# Mutating a minibinder against the ADAM10 disintegrin domain

How does a helical binder grip a surface made of loops? The target is the disintegrin domain of human disintegrin and metalloproteinase domain-containing protein 10 (ADAM10), and the site mixes aromatic and aliphatic side chains with charges and polar backbone groups. A binder must cover the oily parts while compensating polar groups for the water they lose.

Target sequence: QPICGNGMVEQGEECDCGYSDQCKDECCFDANQPEGRKCKLKPGKQCSPSQGPCCTAQCAFKSKSEKCRDDSDCAREGICNGFTALCPASDPKPN

Starting minibinder, 76 residues: GISKEDLRIMNYLMRLEQYLMDKLPEVLKKHHHHHHHHHRKELEKKIESLEEQLEELREIIEEFEEYLTEEEAKSN

Predicted complex (target, then binder):
């Protein structure tokens, strides 16, 4: 069962910024909203930062080429693809 | 052009990829700690299945991203 308000975007939810005292973005209806609105994107918004690091605070996808994960010994840098709020997964290394 | 449903599909595929990537280390950790023959064989099959699913999903994601890029280019 999906639970609107737990901060996790689950089946049936578009976004989840928590309850009204926890929700810090203008993109997602919080869990205090009525059933038809809670955990859904507000009208006209592409995404919510609660969906991932590739969404701006202005509720729009970051452009292609924006970095969403730093390069490290264990993971290659992540670059937004311009179509989702999610940071793409690391490419596997050869071998 | 790119529809809202197309964007929802891309988002779903990427969430599924992340789920599979998170699951694989858990199974590998269990494989390392198990010495019992039956349990080890079951874990090896699960690892192979997850690797196949992840590879197929990554191919689908690449194809869909290419599709979205083509659709975006048509929208100018």
């Amino acid at each position: 069962q999906p639970i609107c308000g737990n901060g996790m975007v689950e089946q049936g939810e578009e976004c989840d910024c928590g309850y009204s005292d926890q929700c810090k973005d203008e993109c997602c209806f919080d869990a205090n909203q009525p059933e038809g609105r809670k955990c859904k994107l507000k009208p006209g918004k592409q995404c919510s930062p609660s969906q991932g690091p590739c969404c701006t605070a202005q509720c729009a996808f970051k452009s292609k080429s924006e970095k969403c994960r730093d390069d490290s010994d264990c993971a290659r840098e992540g670059i937004c693809n311009g179509f989702t709020a999610l940071c793409p997964a690391s490419d596997p290394k050869p071998n | 052009g790119i529809s809202k449903e197309d964007l929802r599909i891309m988002n779903y595929l990427m969430r599924l990829e992340q789920y599979l990537m998170d699951k694989l280390p858990e199974v590998l950790k269990k494989h390392h700690h198990h010495h019992h023959h039956h349990h080890r064989k079951e874990l090896e099959k699960k690892i192979e299945s997850l690797e196949e699913q992840l590879e197929e999903l990554r191919e689908i994601i690449e194809e869909f991203e290419e599709y979205l890029t083509e659709e975006e280019a048509k929208s100018n």

Every structure and binding effect described here is computed by a model that predicts and assesses interfaces, and none is measured.

At the start, binder Ile2, in the opening loop, joins Leu7 of helix 1 and Glu65 and Leu68 of helix 2 around target Phe83. The rest of helix 1 runs along target Thr84, Leu86, Pro88 and Ala89, while binder Glu72 forms a salt bridge with target Lys64. Each round mutates the current lead, the best design so far, and is judged against it.

Round 1. With M10S, R15N and L68S, the design is expected to be a far weaker binder. In the lead, binder Met10 rests on target Thr84, Arg15 on target Val9 and Leu86, and Leu68 on target Phe83. The mutant cannot be placed reliably on the target. Short polar side chains probably cover these surfaces poorly, although no single mutation can be blamed. The starting design remains the lead.

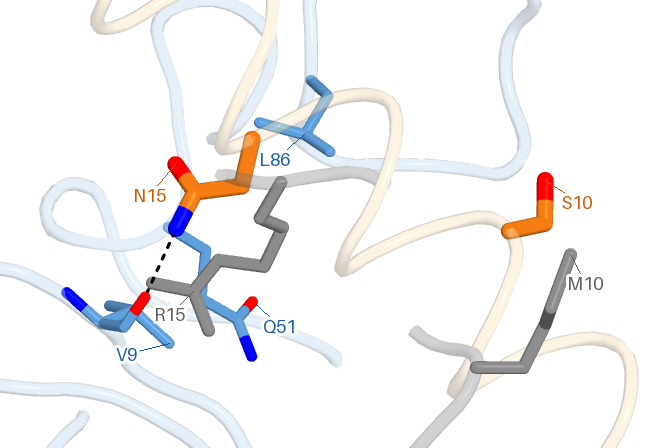
R15N and M10S near target Val9, Gln51 and Leu86, with the old binder overlaid on the new pose, old side chains gray, new ones orange and target residues blue. Here and below, any dashes link polar atoms that lie close in one sampled model; a bond that most other predictions lack is treated as absent in the text.

Round 2. I2F, L7H and M14Q also give a much weaker predicted binder and are discarded. Binder Ile2 and Leu7 normally meet target Phe83, with Leu7 also reaching target Phe61, while binder Met14 spans target Thr84, Leu86 and Pro88. No dependable arrangement emerges after the change. Histidine and glutamine bring polar groups to largely nonpolar contacts, a plausible source of the loss.

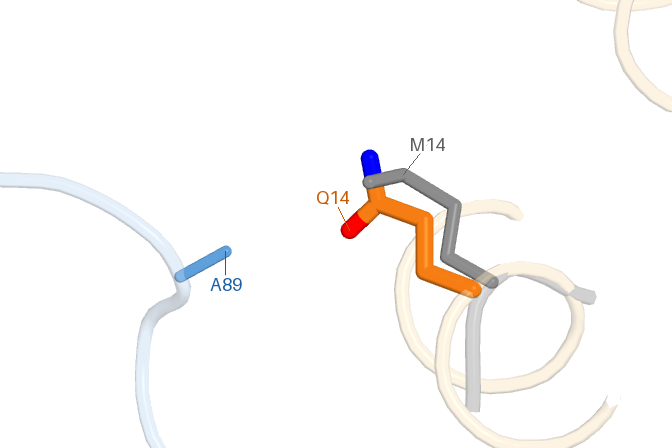
M14Q and target Ala89, with the old binder superimposed on the new pose.

Round 3. M14T, E17V and Q18L, all in helix 1, are expected to weaken binding greatly, so the lead stands. Binder Glu17 lies against target Ala89 in the lead, and binder Gln18 grazes it, but the mutant's position is uncertain. Threonine may be too small and polar to replace binder Met14, though the other mutations could matter as much.

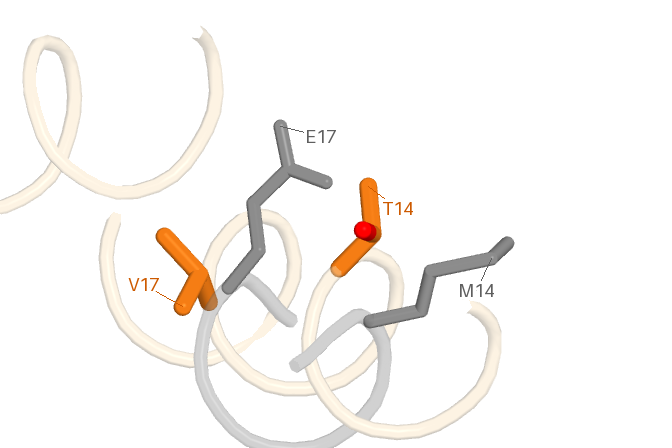
M14T and E17V, with the old binder overlaid on the new pose.

Round 4. The combination of M10T, E65V and T69V is predicted to be a far weaker binder and is dropped. It alters binder Met10 over target Thr84, binder Glu65 beside target Phe83, and binder Thr69, which only brushes target Lys64 and Phe83. The new contacts cannot be assigned with confidence. Shorter side chains at binder positions 10 and 65 may lack reach, and their branching near the backbone tends to disfavor helices.

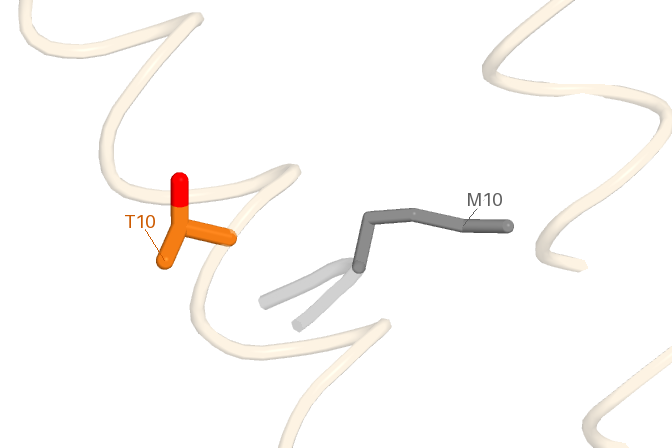
M10T, with the old binder superimposed on the new pose.

Round 5. L7Y, N11D and T69E yield what is expected to be a stronger binder, which becomes the current lead. Binder Tyr7 keeps leucine's contacts with target Phe61 and Phe83, now offering them a ring. Binder Asp11 stays in marginal contact with target Thr84 and Leu86 and also grazes target Gln51. On helix 2, Glu69 settles against target Phe83, and unchanged Glu65 gains a hydrogen bond to target Asn81. Fuller enclosure of the target's aromatic residues may explain the shared gain.

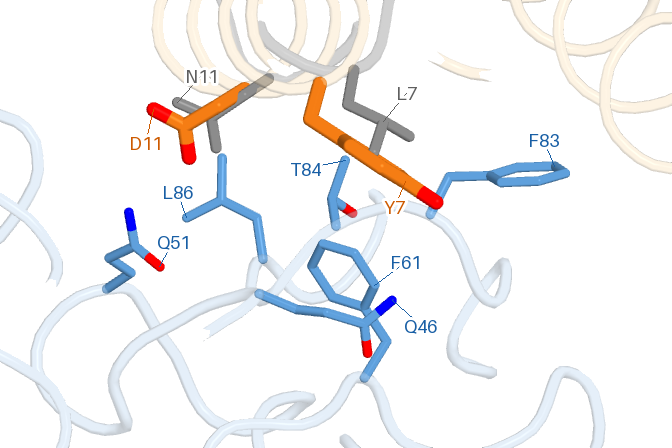
L7Y and N11D among target Gln46, Gln51, Phe61, Phe83, Thr84 and Leu86.

Round 6. Adding M21T, H39R, E65I and E72R strengthens predicted binding, and all are carried forward. Binder residue 21 shifts from target Asp91 and Pro92 to Ala89, while binder residue 39 still has no lasting partner. Binder Ile65 trades the hydrogen bond to target Asn81 for packing against Asn81 and Phe83. Binder Arg72 gives up the salt bridge to target Lys64, but hydrogen-bonds to the backbone of target Gly82 and leans on Phe83. Elsewhere, binder Met10 reaches that same ring and binder Asp11 hydrogen-bonds to target Thr84. Together, the new interactions apparently outweigh those lost.

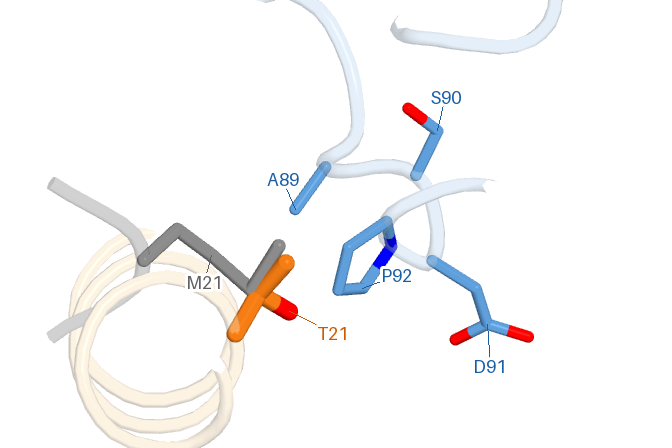
M21T beside target Ala89, Ser90, Asp91 and Pro92.

Round 7. E17F alone is expected to make a far weaker binder and is rejected. Binder Glu17 sits against target Ala89, whereas the phenylalanine variant finds no convincing placement. A rigid, bulky ring may not fit where glutamate can bend and offer a polar tip to the target backbone. The valine of round 3 also lacks that tip, although it is not tested alone.

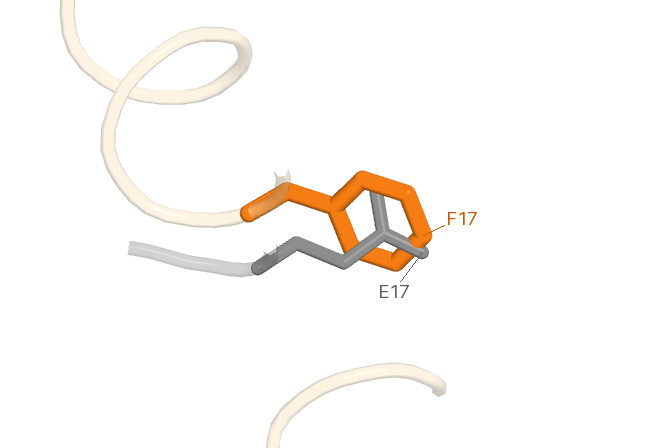
E17F, with the old binder overlaid on the new pose.

Round 8. M14I produces a stronger predicted binder and joins the lead. Binder Ile14 keeps methionine's contacts with target Leu86 and Pro88 but loses the one with Thr84, so the gain does not come from extra partners at this position. A compact, less flexible hydrocarbon may simply fit better. That reading agrees with rounds 2 and 3, where polar residues occupy this position.

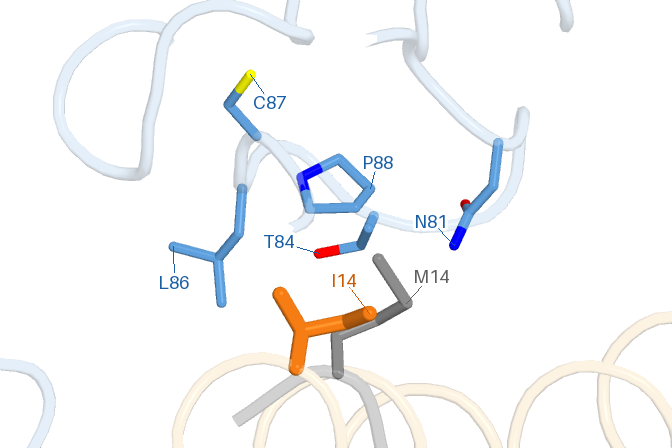
M14I with target Asn81, Thr84, Leu86, Cys87 and Pro88.

Round 9. With K23R, P25L and E55A, the design is expected to be a stronger binder and takes over as the current lead. Binder positions 23 and 55 have no persistent target contact before or after. Binder Leu25, unlike the proline it replaces, meets target Pro92, and so now does binder Leu24. Removing a proline may regularize helix 1 and extend its binding face, but this mutation is not isolated.

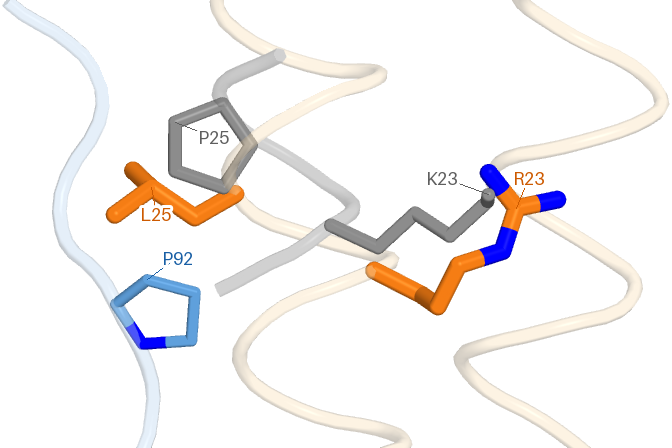
P25L and K23R, shown with target Pro92.

Round 10. I2V, Q18I, I65Y and E69L result in a weaker predicted binder and are not kept. The smaller binder Val2 only skims target Phe83. Binder Leu69 still meets that ring but cannot form the salt bridge that Glu69 now makes with target Lys64. Binder residue 18 remains peripheral, and binder Tyr65 covers target Asn81 and Phe83, where Ile65 currently meets only Asn81. Binder Met10, Asp11 and Leu25 lose their packing against target Thr84, Leu86 and Pro92, respectively. A new hydrogen bond from binder His32 to target Asn95 seems insufficient to offset these losses.

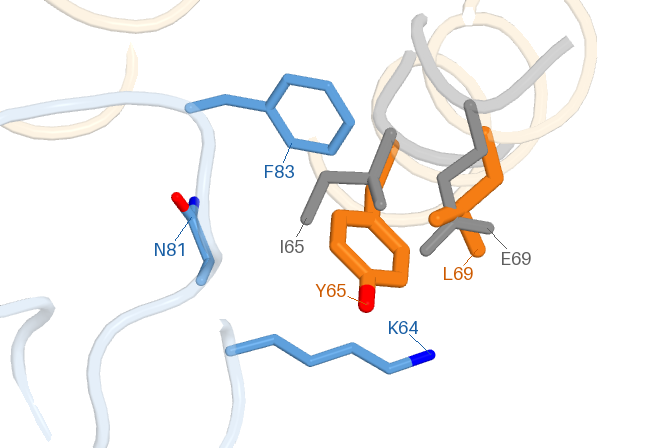
I65Y and E69L near target Lys64, Asn81 and Phe83.

Round 11. H34S, H36N and E63A leave expected binding about the same, and the lead is retained. Binder positions 34 and 36 lie in the connecting loop and position 63 in helix 2, and none engages the target steadily in either version. Binder Gln18 gains a hydrogen bond to the backbone of target Cys87, without evident benefit.

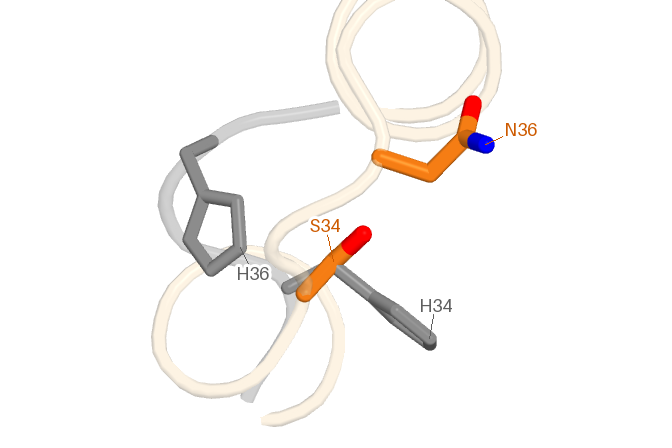
H34S and H36N in the binder.

Round 12. R15L is predicted to bind about as well as the lead and is not adopted. Both side chains lie against target Leu86, suggesting that arginine contributes through its hydrocarbon stem here. The bond from binder Gln18 to target Cys87 appears again, while binder Thr21 and Leu25 lose contact with target Pro92. These changes may cancel, or each may matter little.

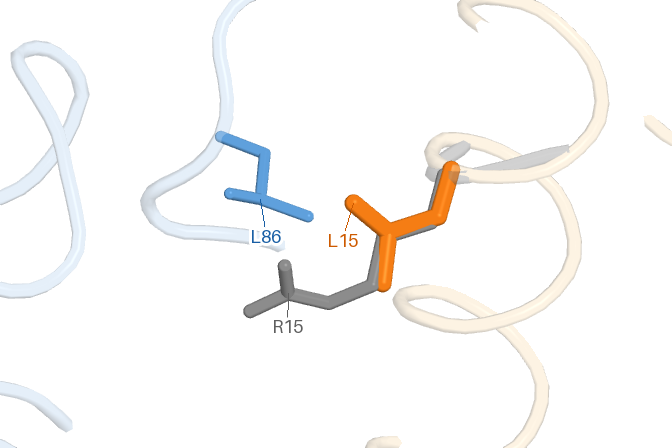
R15L beside target Leu86.

Round 13. T21G gives a binder of similar expected strength, so threonine stays. Glycine loses threonine's contacts with target Ala89 and Pro92. Meanwhile, binder Leu25 reaches target Cys74, and binder Gln18 and Arg58 hydrogen-bond to the backbones of target Cys87 and Ala89, respectively. These adjustments may compensate for the missing side chain.

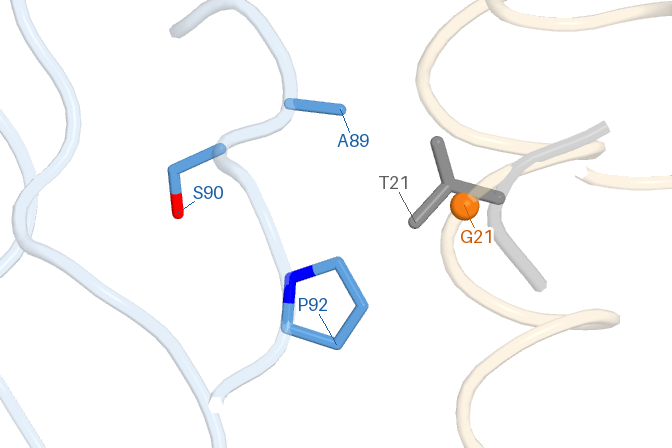
T21G near target Ala89, Ser90 and Pro92.

Round 14. The variant with I2L, M10T and T21H is expected to be a far weaker binder and is set aside. Binder Leu2 retains target Phe83, and binder Thr10 retains target Phe83 and Thr84. Binder His21 keeps target Ala89, but binder residues 21, 24 and 25 all lose target Pro92. Binder Arg58 exchanges its salt bridge with target Asp91 for backbone hydrogen bonds to target Ala89 and Ser90, and binder Gln18 bonds to target Cys87. Loosening this end of the interface may contribute, though the contacts do not fully explain so large a drop.

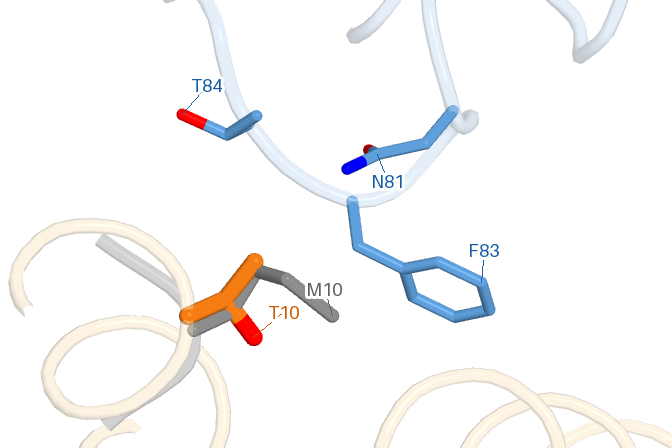
M10T with target Asn81, Phe83 and Thr84.

The best design is the lead from round 9, carrying L7Y, N11D, M14I, M21T, K23R, P25L, H39R, E55A, E65I, T69E and E72R. It is expected to be a far stronger binder than the start, and its interface is modelled with moderate confidence.

Final sequence: GISKEDYRIMDYLIRLEQYLTDRLLEVLKKHHHHHHHHRRKELEKKIESLEEQLAELREIIEEFIEYLEEERAKSN

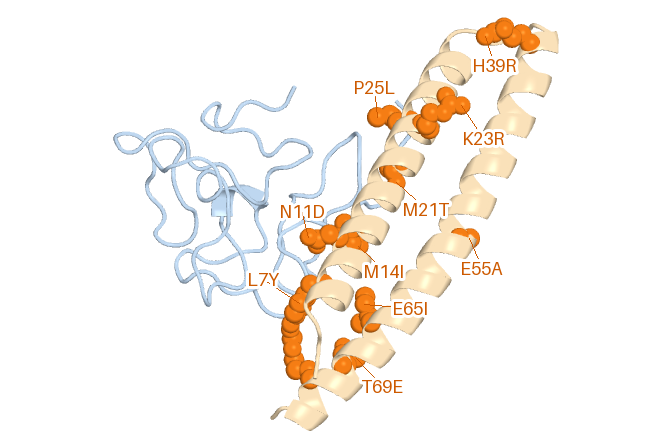
The whole final complex, with the target pale blue, the binder pale orange and side chains that differ from the start as orange spheres.

The predictions favor a binder that surrounds target Phe83 with nonpolar surface, supplied here by binder Ile2, Tyr7, Met10 and Leu68 and the long side chains of Glu69 and Arg72. They also favor a compact hydrophobic residue at binder position 14, against target Leu86 and Pro88, where isoleucine gives the only gain traced to a single mutation. Binder Leu24 and Leu25 extend the interface to target Pro92, and binder Ile65 covers target Asn81.

Around this packing, the favored design supplies polar partners: binder Asp11 for target Thr84, Glu17 for the backbone of target Ala89, Arg72 for the backbone of target Gly82, and Arg58 and Glu69 for target Asp91 and Lys64. Binder positions 15 and 21 tolerate leucine and glycine, respectively. The predictions argue against phenylalanine at binder position 17 and, less directly because the mutations come in groups, against small or polar replacements at positions 10, 14 and 68.